Mutations in a minibinder against carbonic anhydrase

The target is a carbonic anhydrase from Actinopteri: MDSFNLGTLLLCFFLRWIDGADADSHWTYKDMAQWSKSFPDCGGVWQSPIDVETSALHHDPSLMPVKVVGYHKPGHDPFTLSNNGHTVKMSLPAWQLGGLPWKFTAVQLHFHCGRDWDGSGGLAGGSEHTVDGRRSAAELHVVHYNSDLYPNVSVAQSQRDGLAVLGVLIETGDDNNSAYENIFKYLEFIKYAGQQMPIPSFNVRSLLPTDLGRYFRYNGSLTTPPCYQSVLWTVFAEKVTVSRTQVRT

The starting binder is: MTAEEKDEEALVQAFKSAIAEIPDDREILLKVERRFMRIIAPAYSDNQAFLDRLEKRLLEAIEEKLR

Predicted starting complex, target first:
Amino acid sequence: MDSFNLGTLLLCFFLRWIDGADADSHWTYKDMAQWSKSFPDCGGVWQSPIDVETSALHHDPSLMPVKVVGYHKPGHDPFTLSNNGHTVKMSLPAWQLGGLPWKFTAVQLHFHCGRDWDGSGGLAGGSEHTVDGRRSAAELHVVHYNSDLYPNVSVAQSQRDGLAVLGVLIETGDDNNSAYENIFKYLEFIKYAGQQMPIPSFNVRSLLPTDLGRYFRYNGSLTTPPCYQSVLWTVFAEKVTVSRTQVRT
Amino acid sequence: MTAEEKDEEALVQAFKSAIAEIPDDREILLKVERRFMRIIAPAYSDNQAFLDRLEKRLLEAIEEKLR
């Protein structure tokens, strides 16, 4: 039985299906070229995503390994998984992200696959960030706000040094990834924008790669409107693999 | 409200929301209920009373939809 890529393909198929079917959105991926008309920062010079050219990287010895605090011990409360019409999002407890110039507090995570926001790399679906021109199957973003400087994400998101986002590049592999199954198995119950569901808490550190000390760092933006240029990006060099699940909706 | 009662209410609402988009066909709705319970049950495997109560409420939601 050859069931490769289905796990990522299920997520990517779901994410493409919900685009344009949103309940309350002012934008879609179909109108990316028009985003800067309503959201000026979408035309800014510090845009994300980028292609990481490994030959052009500057080694910065002051960078510390990223440290996640609380991810391992989620507590008893379930997470909320929701469909906002653009992605699937999971709200996070106020866990801490360290190893950065400020303390950052977790807000949510969400997924991307297969959408070209600027049109330059729109060959196939997959990740937003690319490495040496190669696109991964999908991408996980874990969003944090600067809790040293700002009281909440709503204030922080539009401010200088306001956000820190962890990027995880996702490939397909031979083995099922049980960590990701903690989310993927519920997607069939939140097919439409505005739907949400409680899911059992789990060790969210298990969604991240093993090596949190090797990464690409740059200042950029949110990858969707309003595209605020407030983001300190950390894209891990190590990729995570998922497989096709045997259970389809 | 207890944490268990909050979980029960949230799961019932999630199920009602999910089936609102499905045709009024008893056989289809029962298949969705069985799948919903199969996916949820491992997380509450030490609390059979909760699972029994939850499933009763999901079946009631199907009957309300078909009414």
């Amino acid at each position: 039985m050859d069931s490769f890529n289905l796990g990522t393909l299920l997520l990517c198929f779901f994410l493409r299906w919900i685009d344009g079917a949103d309940a309350d959105s002012h934008w879609t991926y179909k109108d990316m070229a028009q985003w800067s008309k309503s959201f000026p920062d979408c035309g800014g010079v510090w845009q994300s995503p980028i292609d990481v050219e490994t030959s052009a990287l500057h080694h910065d010895p002051s960078l510390m390994p990223v440290k996640v605090v609380g991810y391992h011990k989620p507590g008893h409360d379930p997470f909320t998984l929701s469909n906002n019409g653009h992605t699937v999002k999971m709200s996070l407890p106020a866990w801490q992200l360290g190893g950065l110039p400020w303390k950052f507090t977790a807000v949510q995570l969400h997924f991307h696959c297969g959408r070209d926001w600027d049109g330059s790399g729109g060959l196939a679906g997959g990740s937003e960030h690319t490495v040496d021109g190669r696109r991964s199957a999908a991408e996980l973003h874990v969003v944090h706000y600067n809790s040293d400087l700002y009281p909440n994400v709503s204030v922080a998101q539009s401010q200088r040094d306001g956000l820190a986002v962890l990027g995880v590049l996702i490939e397909t592999g031979d083995d099922n990834n049980s960590a990701y199954e903690n989310i993927f198995k519920y997607l069939e119950f939140i097919k439409y924008a505005g739907q949400q569901m409680p899911i059992p808490s789990f060790n969210v550190r298990s969604l991240l790669p093993t090596d949190l000390g090797r990464y690409f760092r740059y200042n950029g933006s949110l990858t969707t409107p309003p595209c605020y240029q407030s983001v300190l990006w950390t894209v891990f060099a190590e990729k995570v693999t998922v497989s096709r699940t045997q259970v389809r909706t | 409200m207890t944490a268990e009662e909050k979980d029960e209410e949230a799961l019932v609402q999630a199920f009602k929301s999910a089936i609102a988009e499905i045709p009024d066909d008893r056989e289809i709705l029962l298949k969705v209920e069985r799948r919903f319970m199969r996916i949820i049950a491992p997380a509450y495997s030490d609390n059979q009373a909760f699972l029994d109560r939850l499933e009763k409420r999901l079946l009631e939601a199907i009957e309300e939809k078909l009414r």

All structures here are predicted, and all changes in binding come from a computational model's assessment of them, not from measurement.

Mutant 1. R35->M, in the binder's second helix, sends computed binding sharply down. In the starting design, which serves as the template, R35 lies against target E188 and forms a salt bridge with it. Methionine keeps a long side chain but has no charge, so the missing bridge is a likely cause, although the mutant cannot be placed reliably on the target. R35 stays.

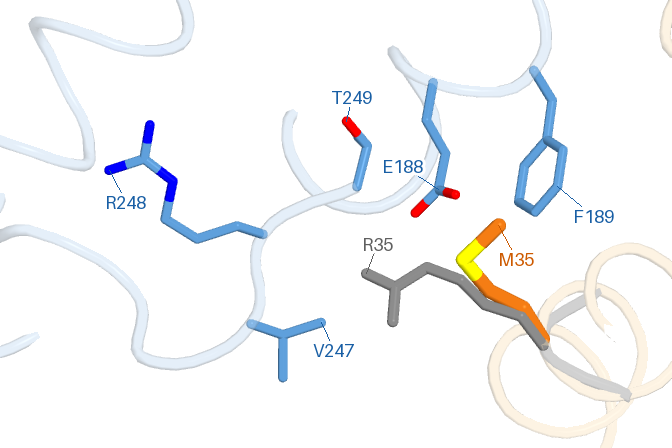
R35->M overlaid on the template's pose, with the old side chain in gray, the new one in orange, and target E188, F189, V247, R248 and T249 in blue. These views use one predicted model apiece and draw its polar contacts as dashes; the text follows the consensus of the predictions, so the two can differ.

Mutant 2. A18->V/R35->Q is far inferior by the score and is dropped. The binder's A18, in the first helix, rests on target F189, where valine may be too bulky, and neutral glutamine cannot replace the salt bridge to target E188. No dependable binding position emerges, and the two effects cannot be separated.

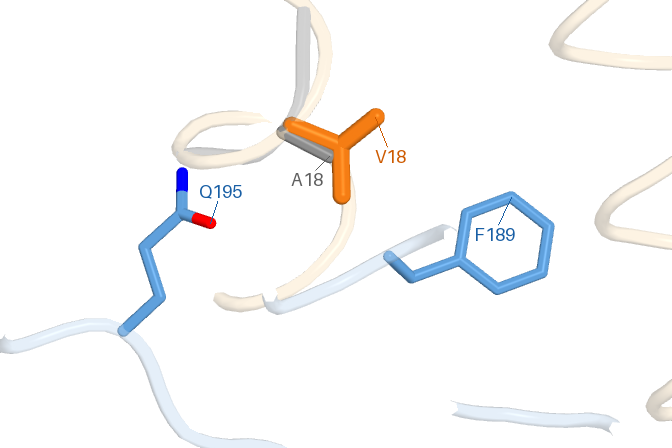
A18->V superimposed on the template's pose, beside target F189 and Q195.

Mutant 3. With I39->A, in the second helix, computed binding goes up greatly. Isoleucine lies against target K185, Y186 and F189. Alanine still touches Y186 and adds backbone hydrogen bonds to K185 and Y186, suggesting that a small side chain lets the helix settle closer. Elsewhere, binder V32 meets target F189, while binder R35 loses its packing against target E188 but keeps the salt bridge. This mutant becomes the template.

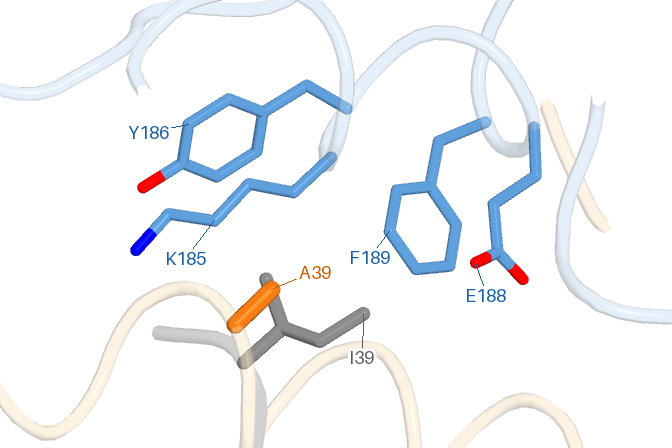
I39->A with target K185, Y186, E188 and F189.

Mutant 4. E21->F/R35->Y is much less likely to bind, by the model. In the template, first-helix E21 touches target Y192 and R35 pairs with target E188. The new aromatic side chains remove both charges, and their placement is uncertain. Losing the salt bridge would fit the earlier results at position 35, but F21 may contribute. Neither mutation is kept.

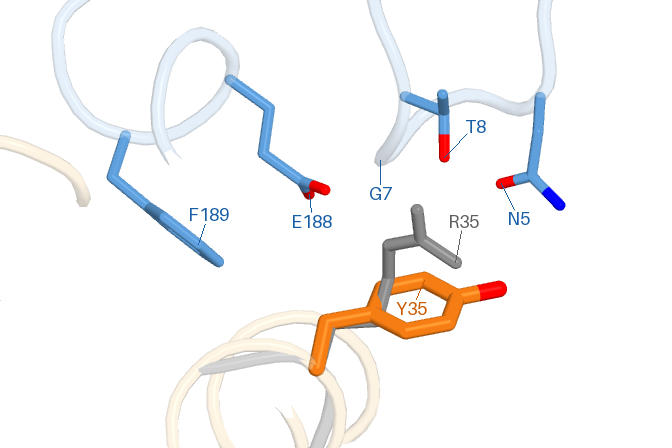
R35->Y laid over the template's pose, with target N5, G7, T8, E188 and F189.

Mutant 5. R35->H lowers computed binding steeply, so the template is unchanged. The model finds no convincing arrangement for this complex. Histidine is shorter than arginine and mostly neutral, so, like methionine, glutamine and tyrosine, it probably fails to offer target E188 a positive partner.

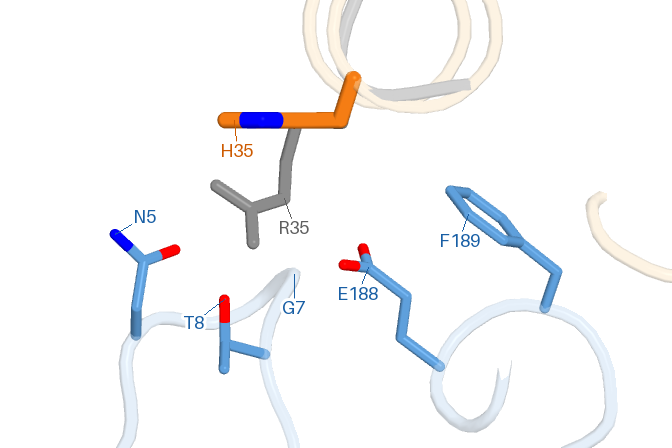
R35->H overlaid on the template's pose, near target N5, G7, T8, E188 and F189.

Mutant 6. By the score, F36->M/A39->V is far inferior and is set aside. The binder's F36, in the second helix, spans target F189 and M197, and methionine gives up its broad ring. Valine restores a branched side chain where alanine outperformed isoleucine. Either could spoil the fit, and the predicted complex is too uncertain to say which.

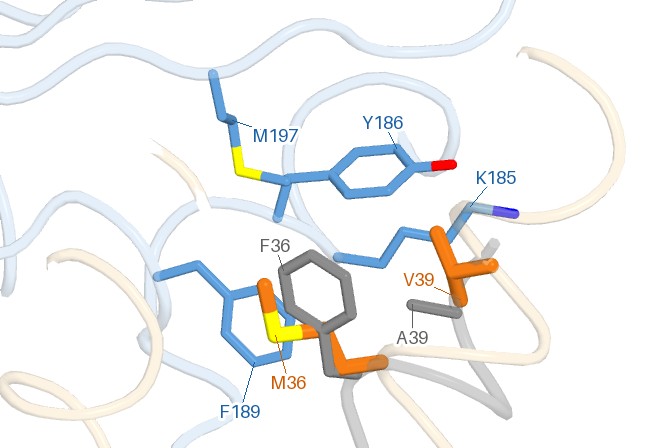
F36->M/A39->V with target K185, Y186, F189 and M197.

Mutant 7. L11->I, in the first helix, makes the design much less likely to bind, by the model. Leucine sits against target P198, whereas the mutant has no well-defined position on the target. Isoleucine is the same size but branches next to the backbone, which may suit the helix or the proline surface less well. The template keeps L11.

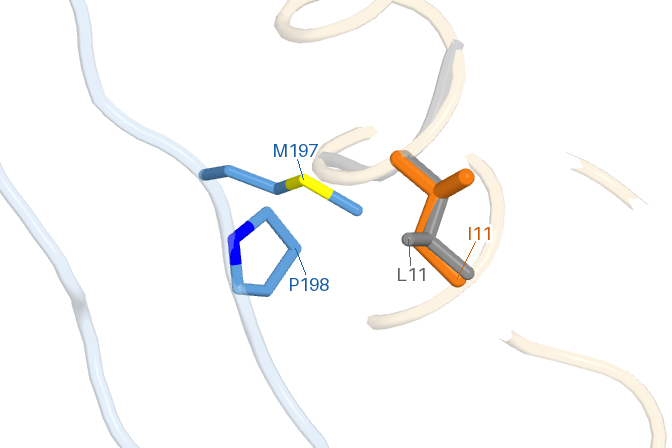
L11->I superimposed on the template's pose, beside target M197 and P198.

Mutant 8. E21->K/I22->E is superior by the score. Binder K21 leans on target Y192, as the glutamate did. In the adjoining binder loop, I22 has no consistent partner, but E22 forms a salt bridge with target K191. Binder R35 also gains contact with target F189. The new charge pair is a plausible explanation, though neither mutation is tested alone. Both enter the template.

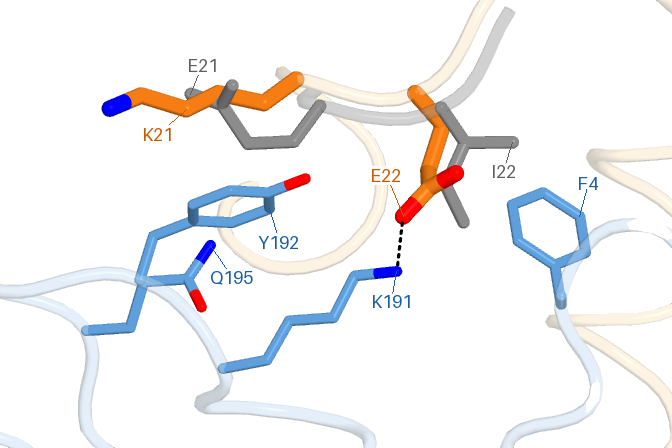
E21->K/I22->E with target F4, K191, Y192 and Q195.

Mutant 9. L11->Y raises computed binding. Where leucine touches target P198, tyrosine covers both M197 and P198, and binder D7 regains the contact with target P78 seen in the starting design. The flat ring probably covers this strand more fully while avoiding isoleucine's branch near the backbone. Y11 is carried forward.

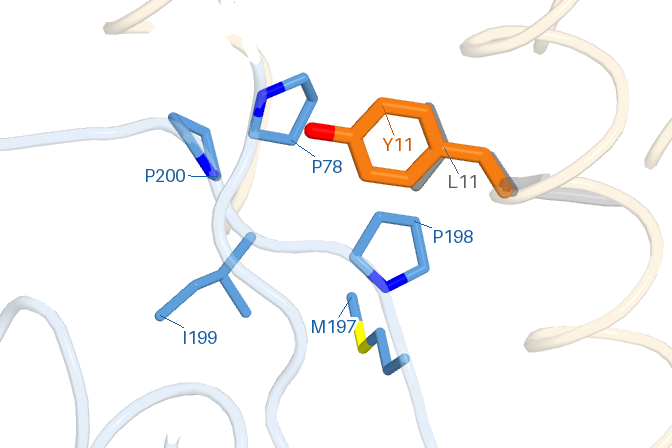
L11->Y with target P78, M197, P198, I199 and P200.

Mutant 10. With A39->D/I40->F, computed binding falls a long way, and the template stands. Both second-helix residues touch target Y186 in the template, and A39 also makes backbone hydrogen bonds to target K185 and Y186. Aspartate would bring charge into this close approach, and phenylalanine could crowd it. Without a trustworthy structure for the mutant, both explanations remain tentative.

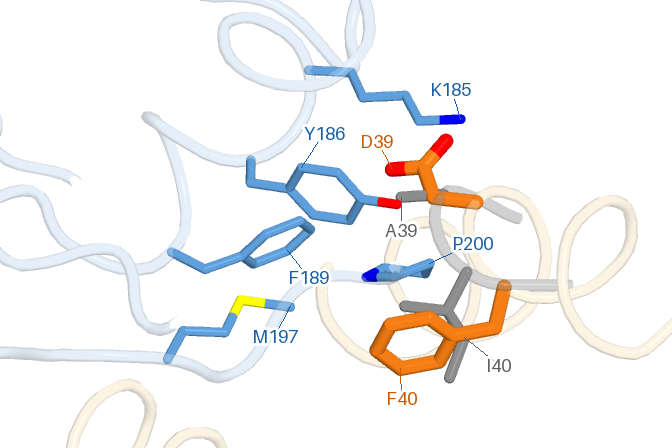
A39->D/I40->F laid over the template's pose, with target K185, Y186, F189, M197 and P200.

Mutant 11. I40->S is greatly inferior by the score and is discarded. Isoleucine supplies a hydrophobic surface for the ring of target Y186, and with serine the binder no longer docks convincingly. A small polar side chain probably leaves that ring poorly covered and may also weaken the binder's helix.

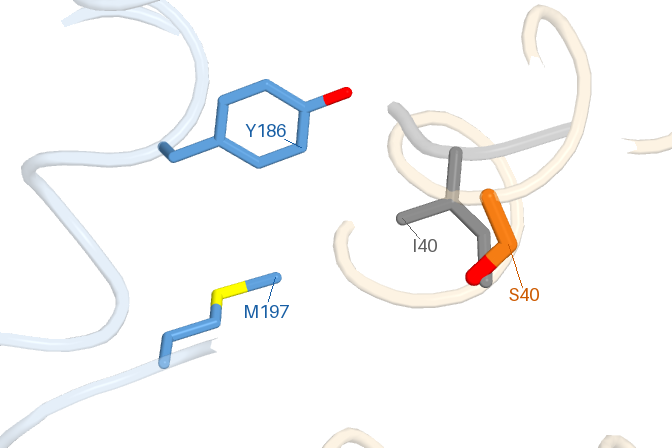
I40->S overlaid on the template's pose, beside target Y186 and M197.

Mutant 12. E22->N/Y44->R is far less likely to bind, by the model, and is not kept. Neutral N22 loses the salt bridge to target K191. In the second helix, Y44 only grazes target P78 and P200, and R44 brushes P78 alone. The binder also loses the contacts of R35 with target F189 and I40 with target Y186, plus the backbone hydrogen bond from A39 to target K185. This suggests a shift of the helix, which either mutation could cause.

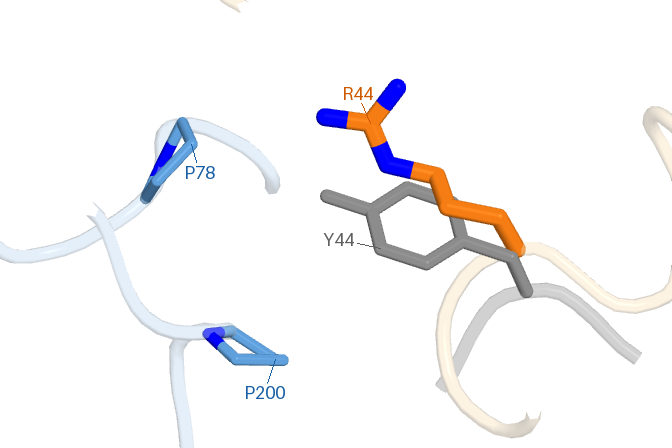
Y44->R with target P78 and P200.

Mutant 13. Y11->W/A18->Q drives computed binding far down, leaving the template as it is. Binder Y11 lies across target M197 and P198, and binder A18 meets target F189. The larger replacements may not fit, though the model cannot place them with confidence. Both mutants that enlarge A18 fare badly, but each carries a second mutation.

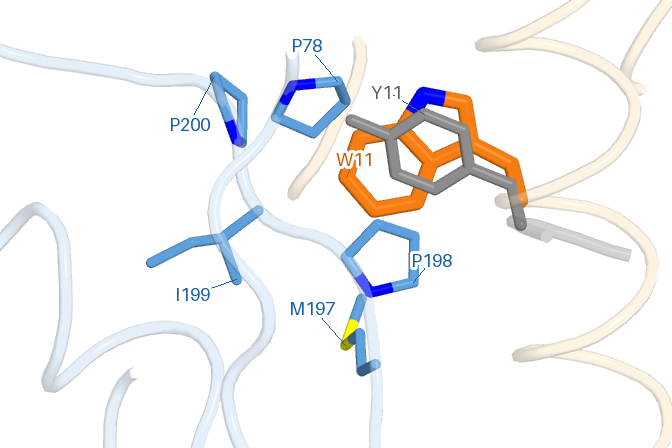
Y11->W with target P78, M197, P198, I199 and P200.

Mutant 14. A10->K, in the first helix, leaves computed binding about the same. Lysine touches target P198 as alanine does, perhaps through its hydrocarbon stem with the charge in solvent. Binder S17 gains a hydrogen bond to target Q195 without clear benefit. The template retains A10.

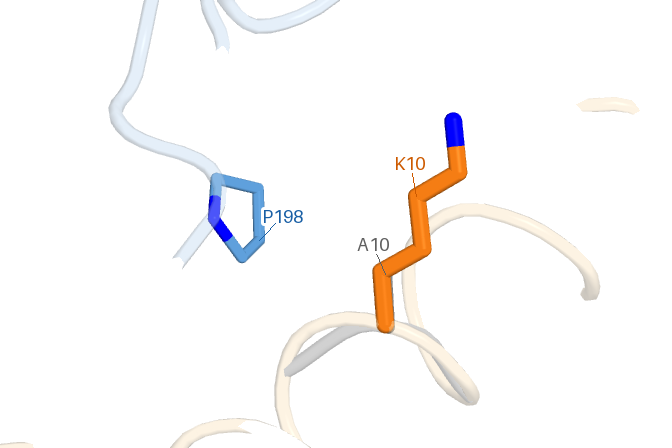
A10->K beside target P198.

Mutant 15. V32->I, in the second helix, is about equal by the score. Both side chains rest against target F189, so the extra carbon appears to be tolerated while adding little. V32 stays.

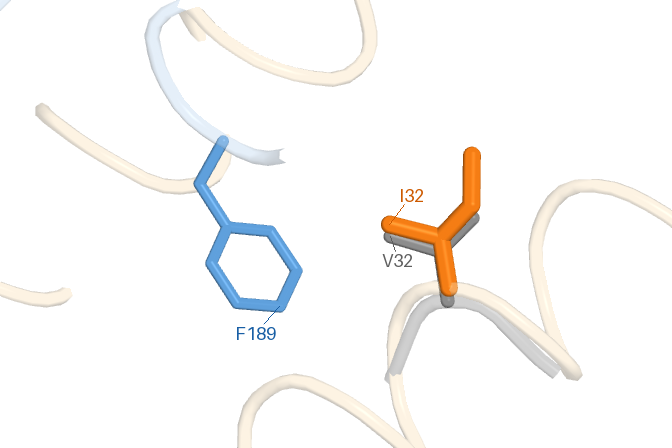
V32->I beside target F189.

The best design is mutant 9, which carries L11->Y/E21->K/I22->E/I39->A and is far superior to the start by the score: MTAEEKDEEAYVQAFKSAIAKEPDDREILLKVERRFMRAIAPAYSDNQAFLDRLEKRLLEAIEEKLR

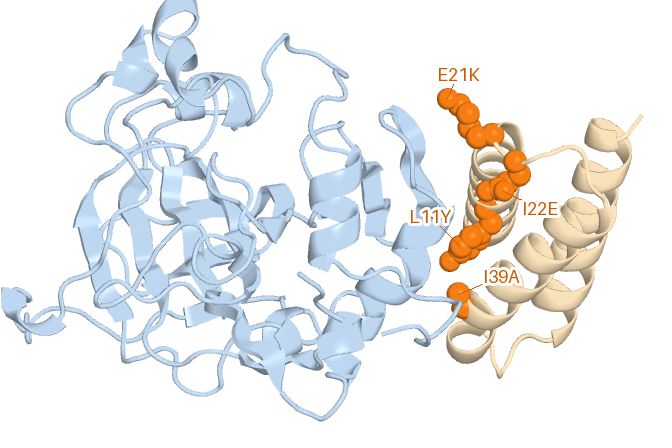
The final complex, with the target in pale blue, the binder in pale orange and the side chains that differ from the start as orange spheres.

The predictions favor a binder that covers the target's helical patch at K185, Y186, E188 and F189 together with its strand at Q195, M197 and P198. On the binder's second helix, they favor arginine at 35 to pair with target E188, small alanine at 39 against target K185 and Y186, and hydrophobic isoleucine at 40. Valine or isoleucine serves at 32. Binder F36 spans target F189 and M197, although it is never mutated alone.

On the first helix, the preferred design has tyrosine at 11 over target M197 and P198 and keeps alanine at 18, while position 10 accepts alanine or lysine. Binder K21 and E22 are favored as a pair, facing target Y192 and K191. Binder D7, A14, S17 and A43 complete the interface but are untested.

The single changes to avoid, by the model, are removing the charge at 35, placing isoleucine at 11 or 39, and placing serine at 40. Larger residues at 18, tryptophan at 11, aspartate at 39, phenylalanine at 40 and loss of the charge at 22 are also suspect, but only on the evidence of double mutants.